The target was bacterial translation initiation factor IF-3.

Target sequence: MLKRPLVNNQIRAPRVRVIDETGKQVGVLELEEALRITRERNLDLVQVTEKVTPAVCKIMDYGKYLYALQKKERKVKIKRAGELKGVRLGFNISPHDLETRARQAENFLKRGDKVRMELPLRGREKALPEFAKEKINKFLEILAGLIPYKVERELKREPRGFTMIIAKE

Starting binder: HEGGLSEEEEEERERALEALMDRATAFVFKYFELEHQDVILSHIQEAGREGRGERLFALVQANVDELKELDPEELEERMEELVAQVQ

Predicted complex (target, then binder):
């Protein structure tokens, strides 16, 4: 179960490790100083860790984080009886990395999970669906050599790219 | 070999743990989403307290592509497997 992080005045740790909005470590600071820096940047201080000492906090736009989290929570609402595992193929994925992804998919299928294969398309890549389909077909050819599978949901074009659902035969 | 660590040895281990966590935090924040970060960093820190942190961190680095595709529950299980490899 995903837990919402502590933010700004909710944070109780007296000293925190701070990662700024660019991903650079500011250092270990007193909480008050971390909050001051965060306010100067018109952002939020978000506690990322619960069990790490000192607690790690990131400066970020919490509103954008909440929006992304809400979208993810809607997807997690899908029941798990034979879980659905994601396998992503990059648009320019190499033949070696395709084998790696196929073995990852094989492992999920052996455990009784279903595999959601995704190939994201960004920018100009959206105009090259045949190149993307070629990568997907090679992935499926490699997978066929590793484990018997069936297509539970046919390849579908979505706004973000291609998706497909595979299950063990 | 002597029992327990001297104060000087404990300080050296603490500095090594801090250095590990600096590097691990930078790496994990670069390659993983927020909900993965707590799971990974907590395991690395625990392994670091036991003297196995560098080895676990190396395994995380080698398996980034797999680990980042896992949900938090799957990630917890997979991290426990990696911890067992460095035990």
């Amino acid at each position: 179960m995903l837990k919402r992080p502590l933010v700004n005045n909710q944070i109780r740790a007296p000293r925190v490790r701070v990662i700024d909005e660019t991903g650079k470590q500011v250092g270990v600071l007193e909480l008050e100083e971390a909050l001051r820096i965060t306010r100067e940047r018109n952002l939020d201080l978000v506690q990322v860790t619960e069990k790490v000492t000192p607690a790690v906090c990131k400066i970020m736009d919490y509103g954008k984080y909440l929006y992304a989290l809400q979208k993810k929570e809607r997807k997690v609402k899908i029941k798990r009886a034979g879980e659905l595992k994601g396998v992503r193929l990059g648009f320019n994925i190499s033949p070696h990395d395709l084998e790696t992804r196929a073995r990852q998919a094989e492992n999920f299928l052996k455990r009784g999970d279903k595999v959601r294969m995704e190939l994201p398309l960004r920018g100009r890549e959206k105009a090259l669906p045949e190149f993307a389909k070629e990568k997907i077909n090679k992935f499926l050819e490699i997978l066929a050599g590793l484990i018997p599978y069936k297509v539970e949901r046919e390849l579908k074009r979505e706004p973000r790219g291609f998706t497909m659902i595979i299950a063990k035969e | 070999h002597e029992g327990g660590l001297s104060e000087e040895e404990e300080e050296e281990r603490e500095r090594a743990l801090e250095a590990l966590m600096d590097r691990a935090t930078a790496f994990v924040f670069k390659y993983f989403e927020l909900e993965h970060q707590d799971v990974i960093l907590s395991h690395i820190q625990e392994a670091g307290r036991e003297g196995r942190g560098e080895r676990l961190f190396a395994l995380v680095q080698a398996n980034v592509d797999e680990l980042k595709e896992l949900d938090p529950e799957e990630l917890e299980e997979r991290m426990e497997e990696l911890v067992a490899q460095v035990q």

Every structure and binding outcome here was predicted by computation, and none was measured in an assay.

## Design 1: positions 25 and 72

We began with mutant threonine 25 to serine, proline 72 to alanine; predicted target binding diminished. The binder's Thr25 had nestled against target Arg17, Ile19 and Gln25, which serine, a methyl group shorter, only grazed. That probably mattered, although a distant salt bridge to target Arg80 also disappeared. The starting binder remained the running best.

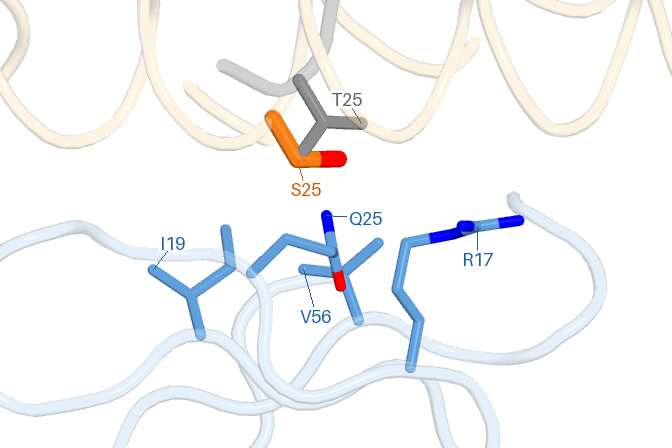
Threonine 25 to serine, with the old side chain gray, the new one orange, and target Arg17, Ile19, Gln25 and Val56 blue. Only one of the repeated predictions is pictured each time, with dashes for its possible hydrogen bonds; some don't hold up in repeat predictions, and the text doesn't count them.

## Design 2: positions 34 and 37

Engineered into the running best, leucine 34 to methionine and glutamine 37 to aspartate preserved predicted binding. In a shifted pose, methionine kept leucine's contacts with target Val48, Met60 and Tyr65 and added Pro5, while aspartate largely let go of Val48. Gains and losses may have cancelled, and neither swap was kept.

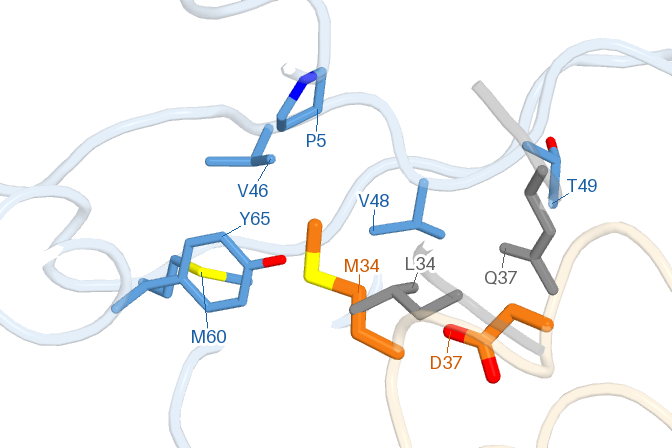
Leucine 34 to methionine and glutamine 37 to aspartate, near target Pro5, Val48, Met60 and Tyr65.

## Design 3: positions 34 and 37

We scored the leucine 34 to phenylalanine, glutamine 37 to methionine variant; the computed verdict was beneficial, making it the running best. Phenylalanine held leucine's partners and reached target Lys58, whereas methionine only brushed the surface. The broad ring plausibly suited this largely hydrophobic patch, though neither swap was tested alone. New contacts with target Lys51 also formed, but design 2 had gained those without benefit.

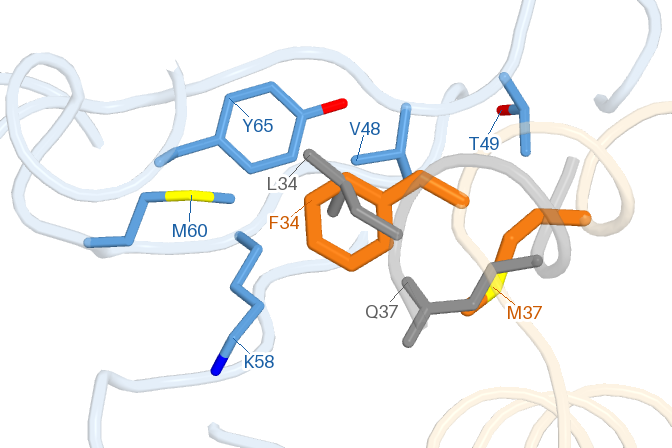
Leucine 34 to phenylalanine and glutamine 37 to methionine, near target Val48, Lys58, Met60 and Tyr65.

## Design 4: positions 18, 26 and 34

Next came mutant glutamate 18 to lysine, alanine 26 to glycine, phenylalanine 34 to serine; modelled binding diminished, and it was dropped. Serine touched target Val48 and hydrogen-bonded to Lys58, but abandoned Met60 and Tyr65. Losing the ring was a likely cause, though glycine may also have destabilized the binder's first helix.

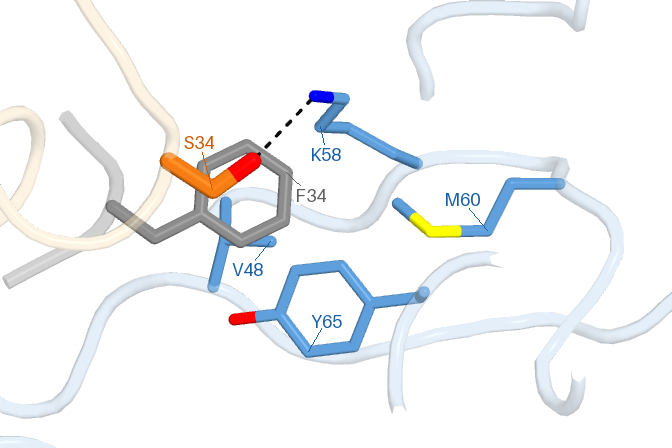
Phenylalanine 34 to serine, with target Val48, Lys58, Met60 and Tyr65.

## Design 5: positions 34 and 38

Built into the running best, phenylalanine 34 to tyrosine and aspartate 38 to glutamate loosened predicted binding and were discarded. Glutamate retained the hydrogen bonds to the backbone of target Glu50 and Lys51, but tyrosine lost target Val48. Perhaps its hydroxyl displaced the ring, though the longer glutamate could have shared the blame.

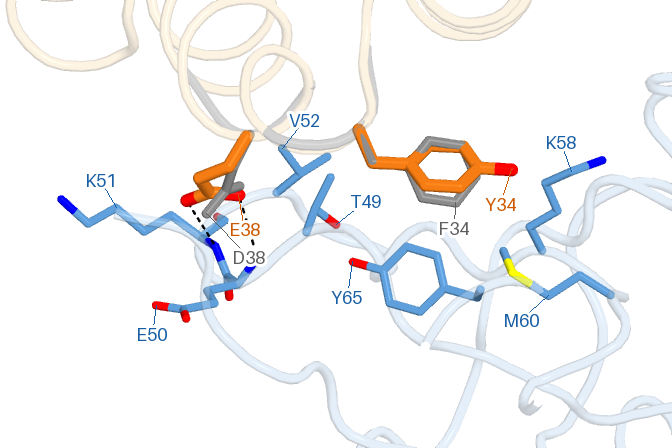
Phenylalanine 34 to tyrosine and aspartate 38 to glutamate near target Glu50, Lys51, Met60 and Tyr65, the old binder overlaid on the new pose.

## Design 6: position 26

We scored alanine 26 to glutamine; the predicted effect was inconsequential, so alanine stayed. Both side chains merely skimmed target Gln25 from the binder's first helix, and glutamine's extra length added only a faint touch on target Gly23.

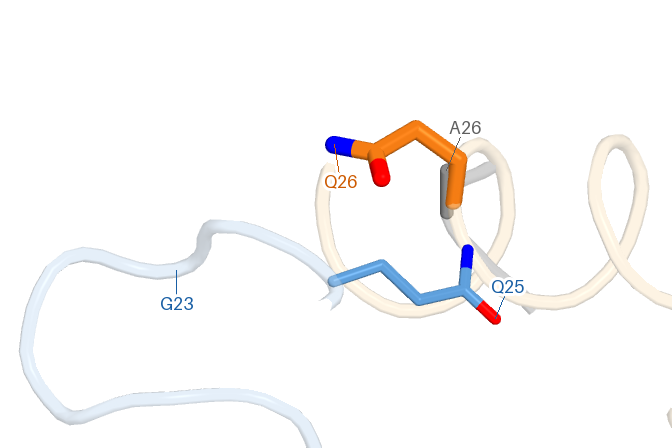
Alanine 26 to glutamine, beside target Gly23 and Gln25.

## Design 7: positions 22, 25 and 42

In mutant aspartate 22 to glutamate, threonine 25 to phenylalanine, serine 42 to alanine, predicted binding fell sharply. Position 22 kept its salt bridge to target Arg17 but lost its backbone hydrogen bond to Gln25. The pose shifted, and binder Phe29 left target Val48 and Val56, suggesting that the new ring crowded the site. Nothing was kept.

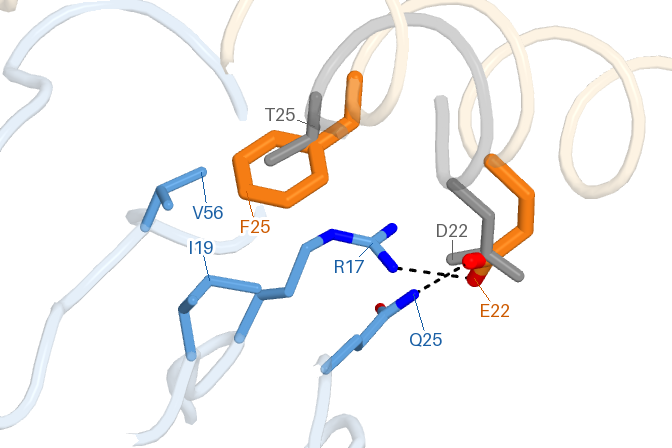
Threonine 25 to phenylalanine and aspartate 22 to glutamate, with target Arg17, Ile19, Gln25 and Val56.

## Design 8: positions 18, 37 and 38

Introduced together, glutamate 18 to glutamine, methionine 37 to isoleucine and aspartate 38 to alanine preserved computed binding, leaving the running best unchanged. Alanine gave up the hydrogen bonds to the target's loop backbone, but also removed a negative charge beside target Glu50. That relief, with isoleucine settling against target Val48, may have compensated.

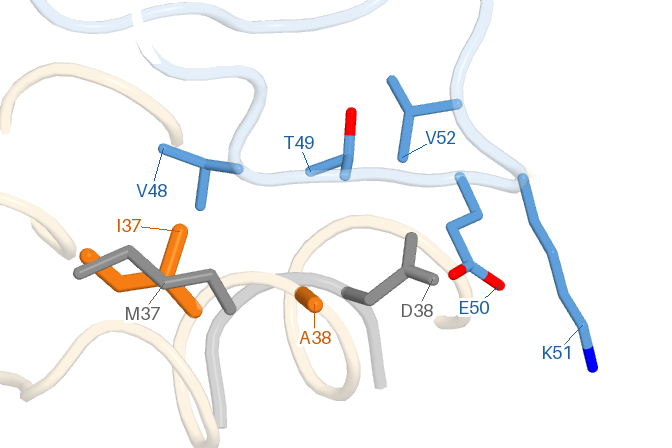
Aspartate 38 to alanine and methionine 37 to isoleucine, along target Val48 through Val52.

## Design 9: position 21

We scored methionine 21 to tryptophan; the computed verdict was detrimental, so methionine stayed. Tryptophan pressed against target Arg17 and Val52, which methionine had scarcely reached, but binder Thr25 lost its hold on Arg17. The bulky ring seemed to gain contact at a neighbor's expense.

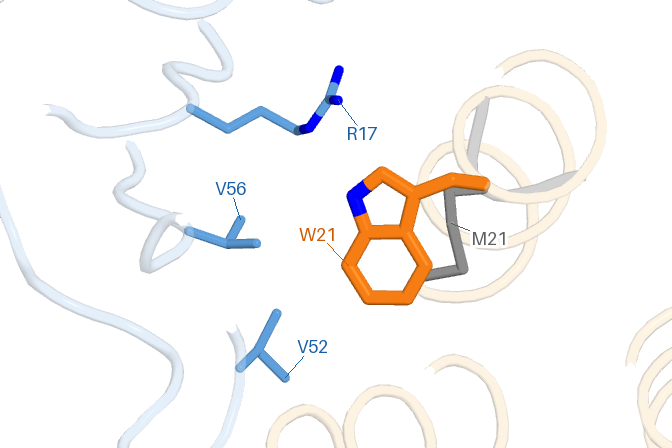
Methionine 21 to tryptophan near target Arg17, Val52 and Val56, the old binder overlaid on the new pose.

## Design 10: position 41

With mutant leucine 41 to isoleucine, predicted binding was preserved. From the binder's second helix, isoleucine sat more snugly against target Thr49 and Val52, while other contacts came and went. With no clear net gain, leucine stayed.

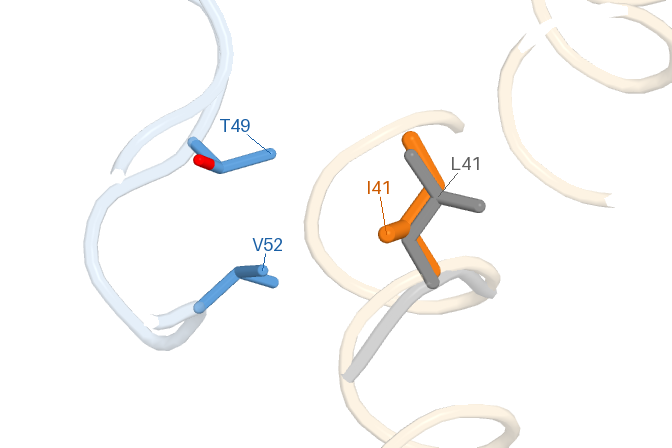
Leucine 41 to isoleucine near target Thr49 and Val52, the old binder overlaid on the new pose.

## Design 11: positions 21, 25 and 42

Engineered into the running best, methionine 21 to tryptophan, threonine 25 to serine and serine 42 to tryptophan greatly loosened predicted binding and were rejected. The binder could not be placed reliably, so contacts offered no explanation, although the first two swaps had each appeared in a poorer design.

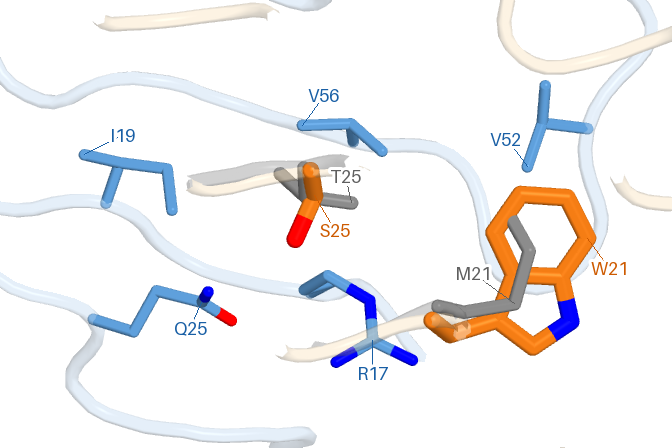
Threonine 25 to serine and methionine 21 to tryptophan near target Arg17, Ile19 and Val52, the variant overlaid on the earlier pose.

## Design 12: position 29

We scored phenylalanine 29 to asparagine; the predicted verdict was beneficial, and this became the running best. The ring had lain across target Ile19, Val48, Val56 and Lys58. Asparagine kept Ile19 and hydrogen-bonded to Lys58 and the Gly23 backbone, while binder Thr25 and Phe34 picked up further packing. An amide both donates and accepts hydrogen bonds, which apparently suited this partly polar spot better than hydrophobic bulk did.

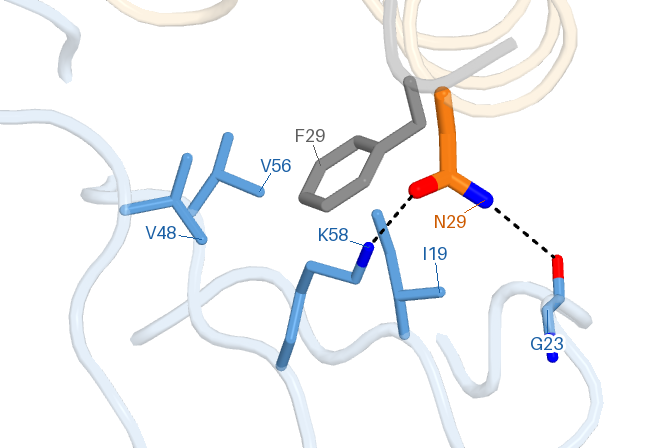
Phenylalanine 29 to asparagine, among target Ile19, Gly23, Val48, Val56 and Lys58.

## Design 13: positions 22, 49 and 86

Then came mutant aspartate 22 to tyrosine, arginine 49 to tyrosine, valine 86 to alanine; modelled binding was preserved. Position 22 exchanged its salt bridge with target Arg17 for packing against target Gln25, possibly an even trade. The other new side chains made no lasting contact, and the running best stood.

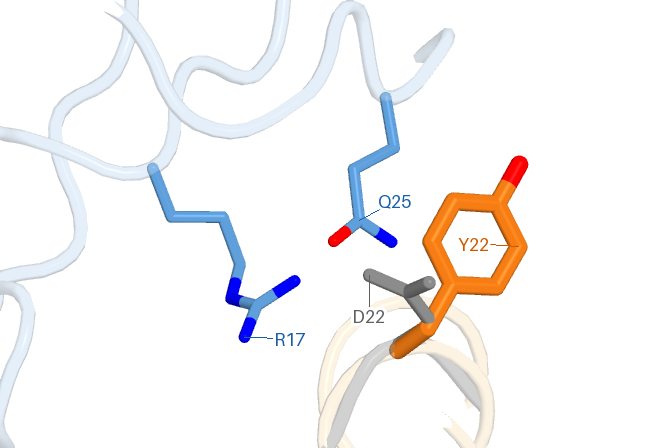
Aspartate 22 to tyrosine near target Arg17 and Gln25, the old binder overlaid on the new pose.

## Design 14: positions 41, 72 and 74

Added to the running best, leucine 41 to isoleucine, proline 72 to glutamine and glutamate 74 to leucine left predicted binding about the same. Isoleucine again firmed up a light contact with target Val52, and the other two, on the binder's fourth helix, found no steady partner. None was carried forward.

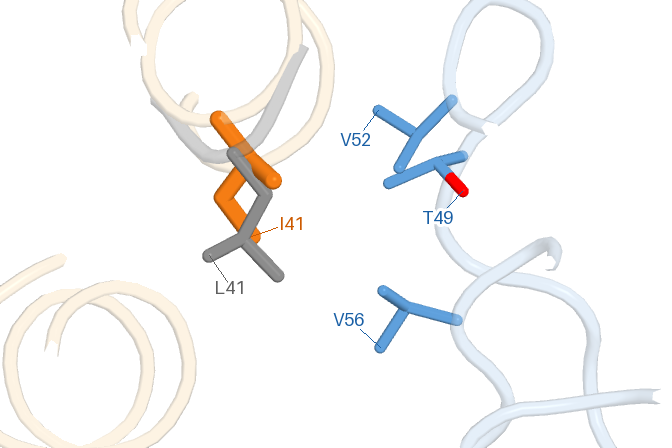
Leucine 41 to isoleucine, with target Thr49, Val52 and Val56.

## Design 15: positions 22, 26 and 35

We scored the aspartate 22 to glutamine, alanine 26 to glycine, glutamate 35 to lysine variant; the computed effect was inconsequential, and we moved on without it. Position 35 lost touch with target Leu2. Position 22 kept its backbone hydrogen bond to target Gln25 but lost the Arg17 salt bridge, which again looked dispensable.

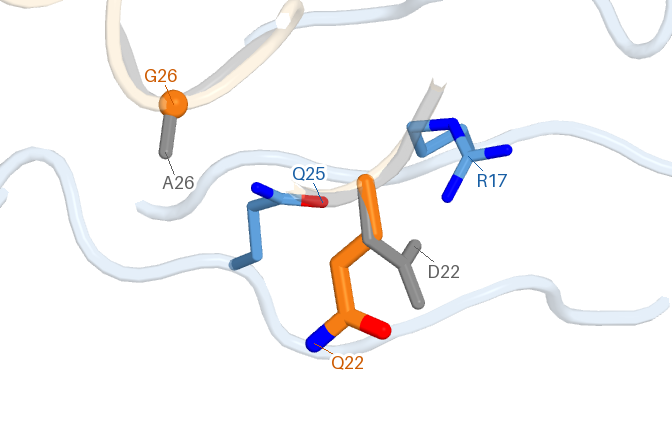
Aspartate 22 to glutamine and alanine 26 to glycine near target Arg17 and Gln25, the old binder overlaid on the new pose.

## Design 16: positions 22, 26 and 33

In mutant aspartate 22 to tyrosine, alanine 26 to serine, glutamate 33 to tyrosine, predicted binding was enhanced, giving a new running best. Binder Tyr22 leaned on target Gln25, and serine's hydroxyl gave that same residue a hydrogen bond that alanine's methyl could not. Together these may have outweighed the lost salt bridges from position 22 to target Arg17 and from position 33 to target Lys72, though no swap was isolated.

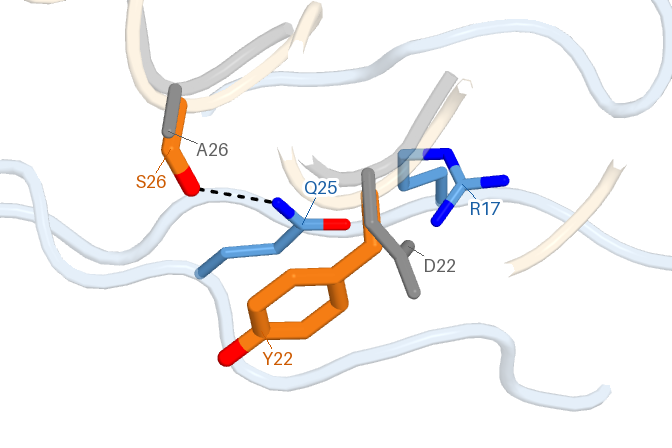
Aspartate 22 to tyrosine and alanine 26 to serine, with target Arg17 and Gln25.

## Design 17: positions 22 and 42

Engineered into the running best, tyrosine 22 to aspartate and serine 42 to tryptophan loosened predicted binding and were dropped. Aspartate hydrogen-bonded to target Gln25, but binder positions 22 and 25 both stopped packing against it. Tryptophan met target Lys51 as serine had, while binder Gln45 slipped off target Val52. Either swap could have been responsible.

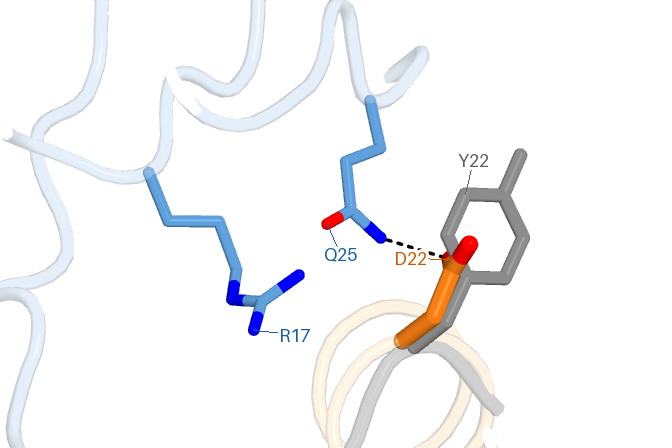
Tyrosine 22 to aspartate near target Arg17 and Gln25, the old binder overlaid on the new pose.

## Design 18: position 26

We scored serine 26 to asparagine; the predicted effect was inconsequential, so serine stayed. Both hydrogen-bonded to target Gln25, suggesting that either small polar side chain could do the job.

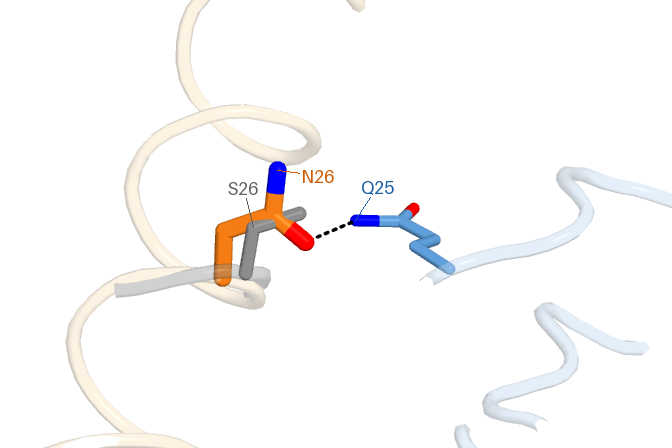
Serine 26 to asparagine, beside target Gln25.

## What the predictions favored

The overall best was design 16: HEGGLSEEEEEERERALEALMYRATSFVNKYFYFEHMDVILSHIQEAGREGRGERLFALVQANVDELKELDPEELEERMEELVAQVQ

It was predicted to bind far better than the start, and carried Phe34 and Met37 from design 3, Asn29 from design 12, and its own Tyr22, Ser26 and Tyr33.

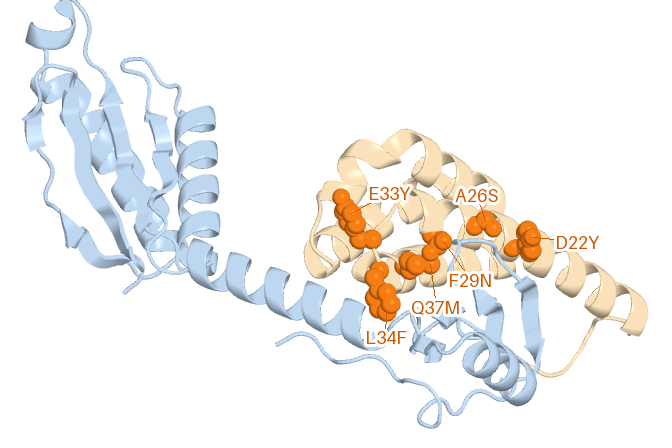
The final complex, with the target pale blue, the binder pale orange, and side chains that differ from the start as orange spheres.

So what did this target want? On the binder's first helix, the predictions favored a compact threonine at 25, against target Arg17, Ile19, Gln25 and Val56, with tyrosine at 22 and a small hydrogen-bonding residue at 26 both engaging target Gln25. The clearest lesson was asparagine at 29, bonding to target Lys58, since that improvement came from a single swap.

On the second helix, they favored phenylalanine at 34, in the hydrophobic patch of target Pro5, Val46, Val48 and Tyr65, with methionine alongside at 37. Binder Asp38, Ser42 and Gln45 held the target loop from Thr49 to Thr53, though Asp38 appeared replaceable.

The predictions argued against tryptophan at 21. Less certainly, because these swaps came with others, they also disfavored serine or phenylalanine at 25, serine or tyrosine at 34, and tryptophan at 42.